Engineer: The target is a GAF domain-containing protein from Paraglaciecola, possibly just one domain of it. Its sequence is: MLNKLNIDDFELYLFNPRNKTLAITAAFTEKQPILLDLLVIPDITLGEGLIGKAAKSLVAQSIEDLRLNSDVEQNKSYNLSAFIVPIVTDDKLIGVIYCASKMVAAFTLQLQKSLNTISSITAIKMEKIGQ

The starting design is a 71-residue minibinder: SPIIRETKRQMRPTNRKFDALIDKMKARGDSKKVKQLELGKDAYEDAVLFMALNEARAEAAAAGGEEDDDD

Backbone model:
Amino acid sequence: MLNKLNIDDFELYLFNPRNKTLAITAAFTEKQPILLDLLVIPDITLGEGLIGKAAKSLVAQSIEDLRLNSDVEQNKSYNLSAFIVPIVTDDKLIGVIYCASKMVAAFTLQLQKSLNTISSITAIKMEKIGQ
Amino acid sequence: SPIIRETKRQMRPTNRKFDALIDKMKARGDSKKVKQLELGKDAYEDAVLFMALNEARAEAAAAGGEEDDDD
Repeated sequence: MLNKLNIDDFELYLFNPRNKTLAITAAFTEKQPILLDLLVIPDITLGEGLIGKAAKSLVAQSIEDLRLNSDVEQNKSYNLSAFIVPIVTDDKLIGVIYCASKMVAAFTLQLQKSLNTISSITAIKMEKIGQ
Repeated sequence: SPIIRETKRQMRPTNRKFDALIDKMKARGDSKKVKQLELGKDAYEDAVLFMALNEARAEAAAAGGEEDDDD
């Protein structure tokens, strides 16, 4: 059944170039949506933590074991691996997709390719929203 | 594909919760937030569908079968 899927947390962030922050737009924990209107989630400054560093570098980051990473409290869950992919068009940051799993090394190269594809599709959709 | 149909069926309660939030932002007249939430919902659905297909492909390979299923 689908409870075997390895993406346990999924977060979408949108970049605001005026103040150089990332605001959470959608979040799924335990494969269920979080009602963001009931929570105050602070924006992430460019360069801050795993998500902010991926955004600043414009390079996807794969963390095979979060327990070995000194950037603590990624999301305060029992996640063990993560894949963070910046959403980029024409070398311009649009946002970040953050995925995490309760399994170590869950983001194989095949999954990374899929998530990179999703990032590209999301970038195109985001350009349409800006119009 | 029965995997895609089952995955979409299982996401329906989640999608209804997202749609309720989108409707709340529509009632506020916040069209920018509506578009952002629709984008987040679409990206999540794609990620879950891709993961479900990758898991099915891996299970088929482990069972000694290999199928060419890109969708």

Where is the site?

Analyst: It spans the target's N-terminal loop, neighboring strands and loops, and the C-terminal helix. The structures and binding outcomes here all come from computer prediction, not measurement.

Engineer: The first variant is E55->H, in the binder's second helix. What does the glutamate touch?

Analyst: That is unknown, because the starting design has no reliable placement on the target. The edit is expected to make little difference. The placement stays uncertain, and the start remains the incumbent, the design to beat.

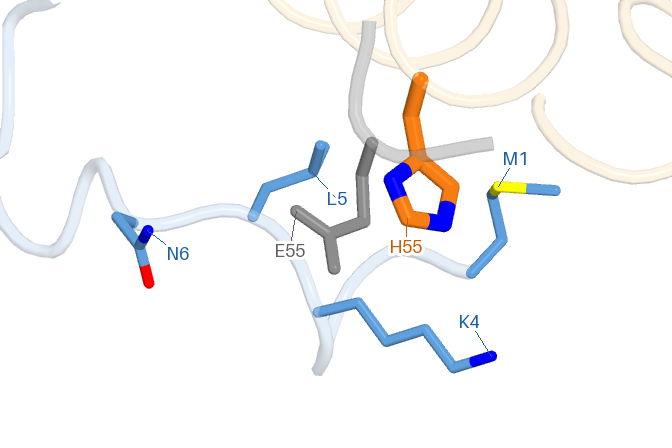
E55->H near target M1, K4, L5 and N6, with the old side chain gray, the new one orange and target residues blue. These views use one predicted model apiece and draw its polar contacts as dashes; the text follows the consensus of the predictions, so the two can differ.

Engineer: What about L39->Y, in the same helix?

Analyst: It is expected to hurt. Neither design docks convincingly, so contacts cannot say why.

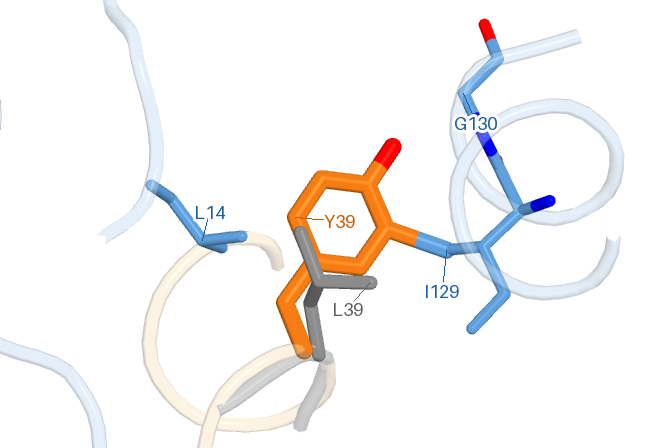
L39->Y near target L14, I129 and G130, with the old binder overlaid on the new pose.

Engineer: And A52->M, also in that helix?

Analyst: The predicted result is about even. The longer side chain leaves the pose unresolved and is not kept.

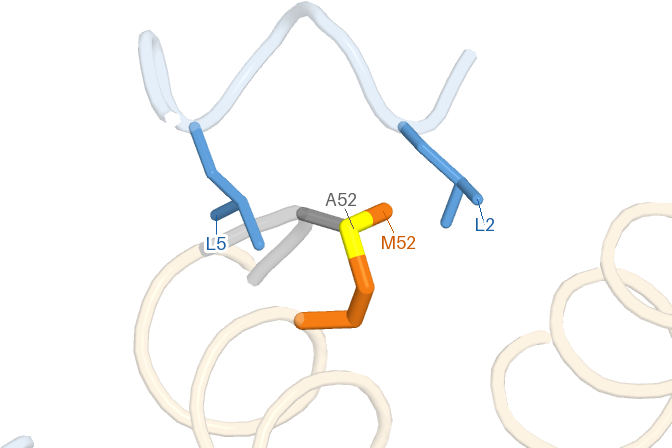
A52->M near target L2 and L5.

Engineer: Suppose the second helix takes A43->D and Y44->H together.

Analyst: The pair is expected to hurt. There is still no dependable pose, and neither edit can be blamed individually.

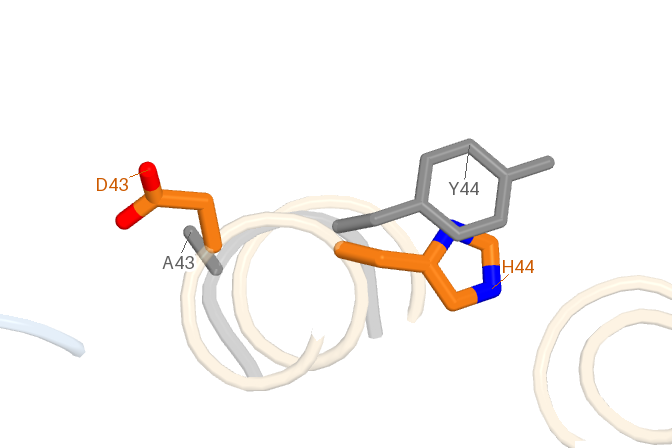
A43->D and Y44->H, with the old binder overlaid on the new pose and no target residue near enough to draw.

Engineer: How does K17->L fare, in the first helix?

Analyst: Trading that charge for a hydrophobic side chain is expected to hurt, with no trustworthy interface to explain it.

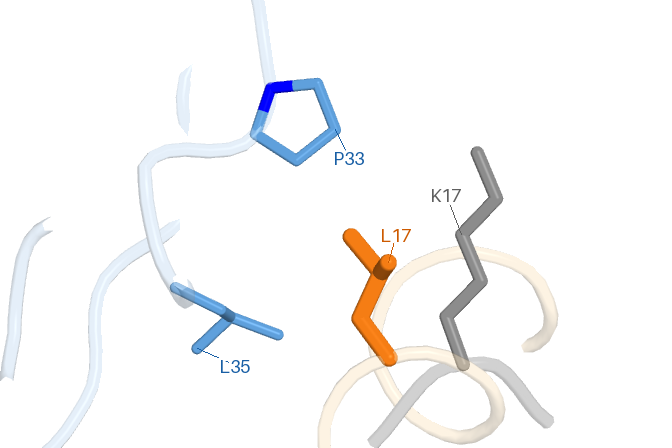
K17->L near target P33 and L35.

Engineer: What does L39->K do?

Analyst: Like tyrosine there, lysine is expected to hurt. The position may prefer an aliphatic side chain, though the pose is too uncertain to show why.

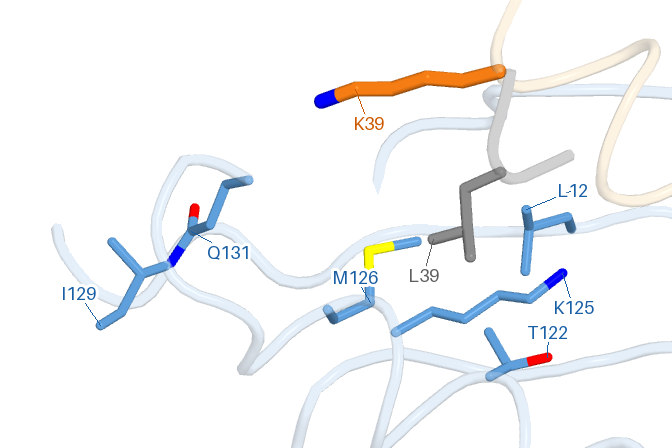
L39->K near target L12, T122, K125, M126 and I129.

Engineer: Next is Q36->Y, in the second helix, where the glutamine has no established partners.

Analyst: This is expected to help, and the variant becomes the incumbent. The binder now has a credible pose, with Y36 against target L14, T25, M126 and I129. The broad ring probably anchors it by covering a mostly hydrophobic patch between the strands and the C-terminal helix.

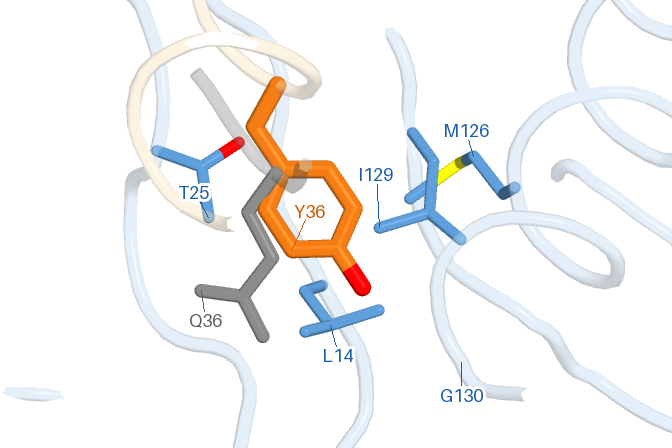
Q36->Y among target L14, T25, M126, I129 and G130.

Engineer: What if Y36->L replaces that ring?

Analyst: It is expected to hurt, so tyrosine stays. Leucine keeps target L14 and T25 but loses M126 and I129. Elsewhere, binder Q10 gains a hydrogen bond to the backbone of target L2, while binder T14 loses one to that of K31. Leucine seems too short to span the patch.

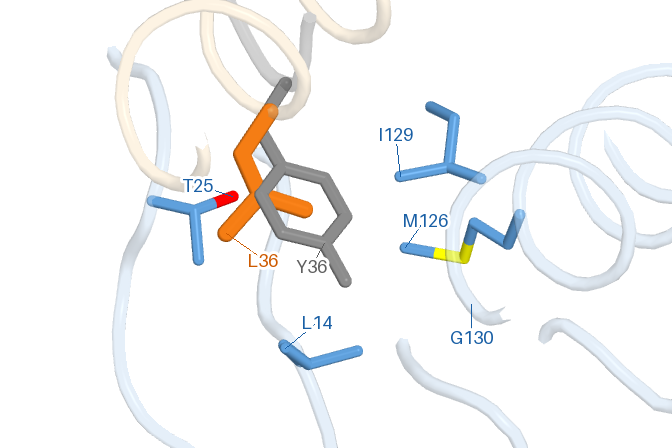
Y36->L among target L14, T25, M126, I129 and G130.

Engineer: In the first helix, binder T14 touches target F28 and hydrogen-bonds to the K31 backbone. What about T14->F?

Analyst: No real change is expected, and threonine stays. The ring meets target F28, K31 and P33, and binder M11 picks up target L2. The added packing may simply offset the lost hydrogen bond.

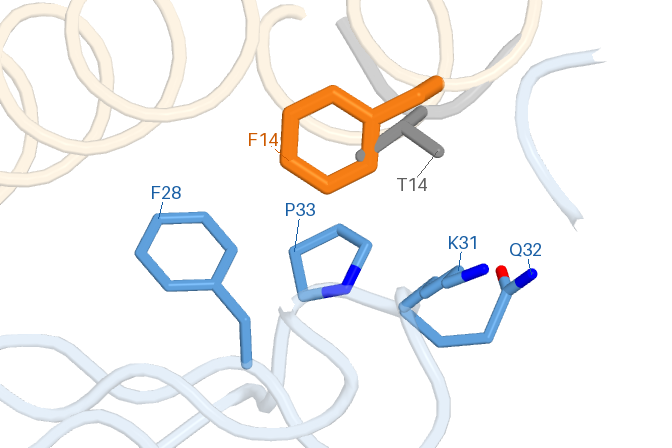
T14->F beside target F28, K31, Q32 and P33.

Engineer: Binder N54, in the second helix, rests against target Q110. How does N54->D do?

Analyst: It is expected to help and is carried forward. Aspartate keeps Q110 and adds a hydrogen bond to target T108, although binder L39 loses target L12. A carboxylate is a good acceptor, which plausibly suits this polar spot.

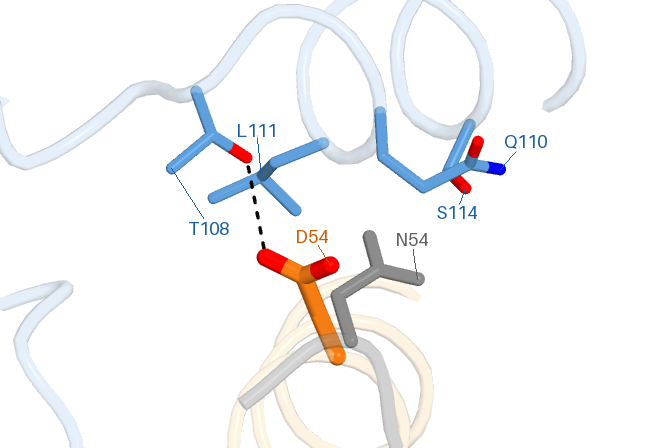
N54->D beside target T108, Q110, L111 and S114.

Engineer: Then come A43->S and M51->E together, along the same helix. The alanine touches target F10, and the methionine touches L5, N6, I7 and L111.

Analyst: Together they are expected to help, and both join the incumbent. Each keeps those neighbors, while S43 adds a hydrogen bond to target T122 and E51 bonds to the backbone of N6 and I7. Binder E6 and Q10 gain contacts with target M1 and L2 respectively, though D54 loses its T108 bond. Adding polar bonds without sacrificing packing probably pays, but the credit cannot be divided.

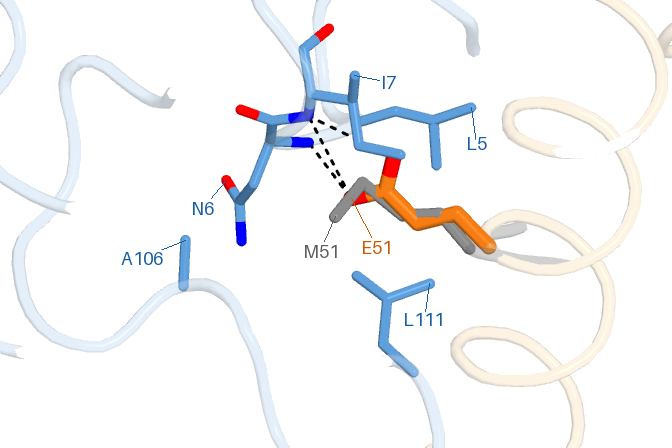
M51->E beside target L5, N6, I7, A106 and L111.

Engineer: Binder G40, in the second helix, only grazes target F10, L12, A26 and F28. What happens with G40->I?

Analyst: That is expected to hurt badly. The pose shifts, with isoleucine against target F10 and I97. Binder E6 and Q10 lose target M1, while binder Q10 and T14 form new hydrogen bonds around target N6 and I7. The branched side chain may not fit where the helix lies close to the strands.

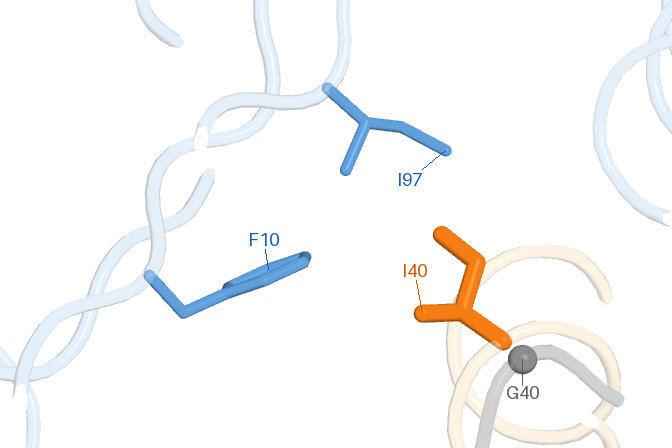
G40->I near target F10 and I97, with the old binder overlaid on the new pose.

Engineer: And N15->H, in the first helix, where the asparagine has no lasting target contact?

Analyst: It too is expected to hurt a great deal. Histidine finds no steady partner either, yet binder E6 and Q10 lose contacts at the target's N-terminus. The effect looks indirect, and local contacts do not explain it.

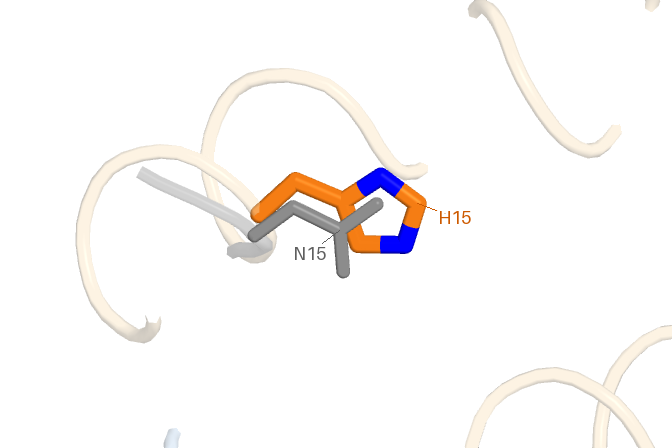
N15->H, with no target residue near enough to draw.

Engineer: Binder L37, in the second helix, lies against target A26. What about L37->A?

Analyst: The edit is expected to help, giving a new incumbent. Alanine only brushes target T25 and A26, but binder L21 gains target I34 and binder K41 gains F28, while binder L39 loses L12. Removing bulk may let both helices settle more comfortably.

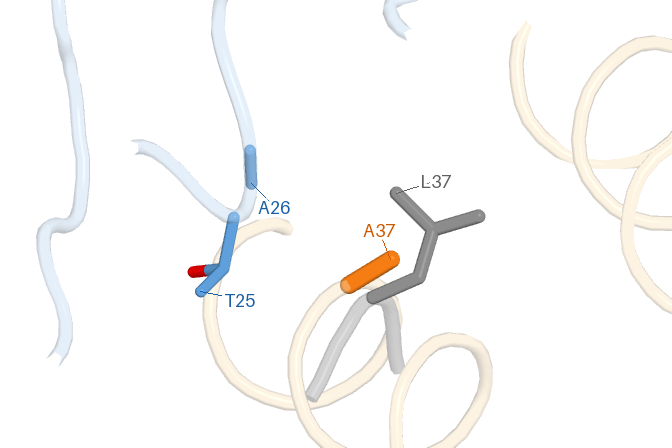
L37->A beside target T25 and A26.

Engineer: In this incumbent, binder T14 touches target F28. How about T14->E?

Analyst: It is expected to hurt severely, and the pose becomes unreliable. Since phenylalanine was tolerated in an earlier incumbent, the likely problem is charge beside the aromatic ring rather than size.

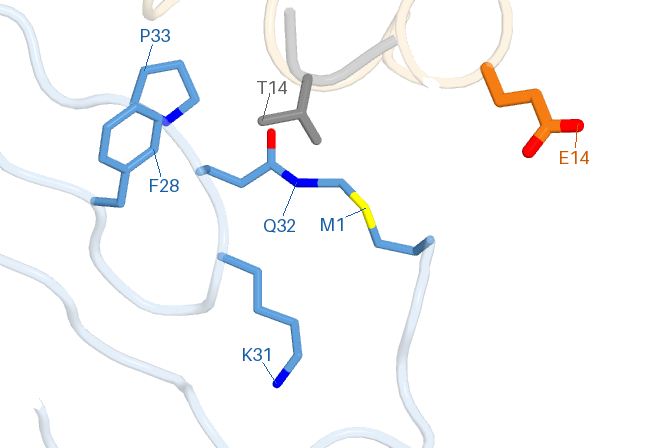
T14->E near target M1, F28, K31, Q32 and P33, with the variant overlaid on the earlier design's pose.

Engineer: Now G40->I is paired with A58->K, both in the second helix. The glycine still skims target F10, L12, A26 and F28, and the alanine has no regular contact.

Analyst: The pair is expected to leave things about level, so the incumbent stands. The pose differs, with I40 against target F10, L12 and T122, and K58 without a steady partner. Isoleucine again accompanies a rearrangement, this time without the heavy cost. Either K58 or the inherited A37 could account for that.

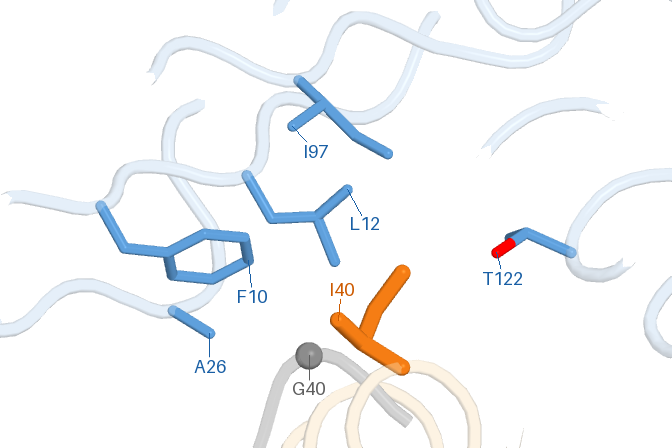
G40->I among target F10, L12, A26, I97 and T122.

Engineer: Which design is best overall?

Analyst: The one carrying Q36->Y, L37->A, A43->S, M51->E and N54->D. It is predicted to bind far better than the start, with a confidently modelled interface. Its sequence is: SPIIRETKRQMRPTNRKFDALIDKMKARGDSKKVKYAELGKDSYEDAVLFEALDEARAEAAAAGGEEDDDD

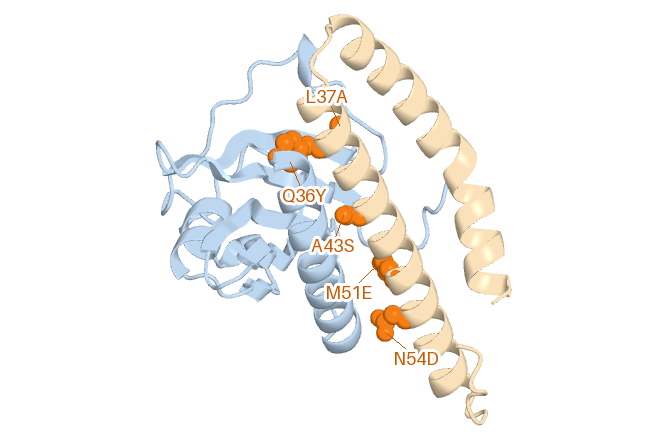
The final complex, with the target pale blue, the binder pale orange and side chains that differ from the start as orange spheres.

Engineer: So what does this target want from a binder?

Analyst: The predictions favor a hydrophobic core with well-placed polar bonds. An aromatic at binder position 36 bridges target L14 and T25 to M126 and I129, with binder L39 alongside on the C-terminal helix. Binder F18 and Y44 cover target F28, binder L21 meets P33, I34 and L35, and binder F50 lies on S114 and I118. Those last four are supported by the modelled structure rather than by individual edits.

For polar contacts, the predictions favor aspartate at 54 and the pairing of serine at 43 with glutamate at 51, which reach target T122 and the N-terminal backbone. Binder K17 also bonds to target Q32, and binder R28 forms a salt bridge with D37.

Small residues look safest at binder positions 37 and 40. The edits to avoid are glutamate at 14, histidine at 15, leucine at 17 or 36, tyrosine or lysine at 39, isoleucine alone at 40, and aspartate at 43 combined with histidine at 44.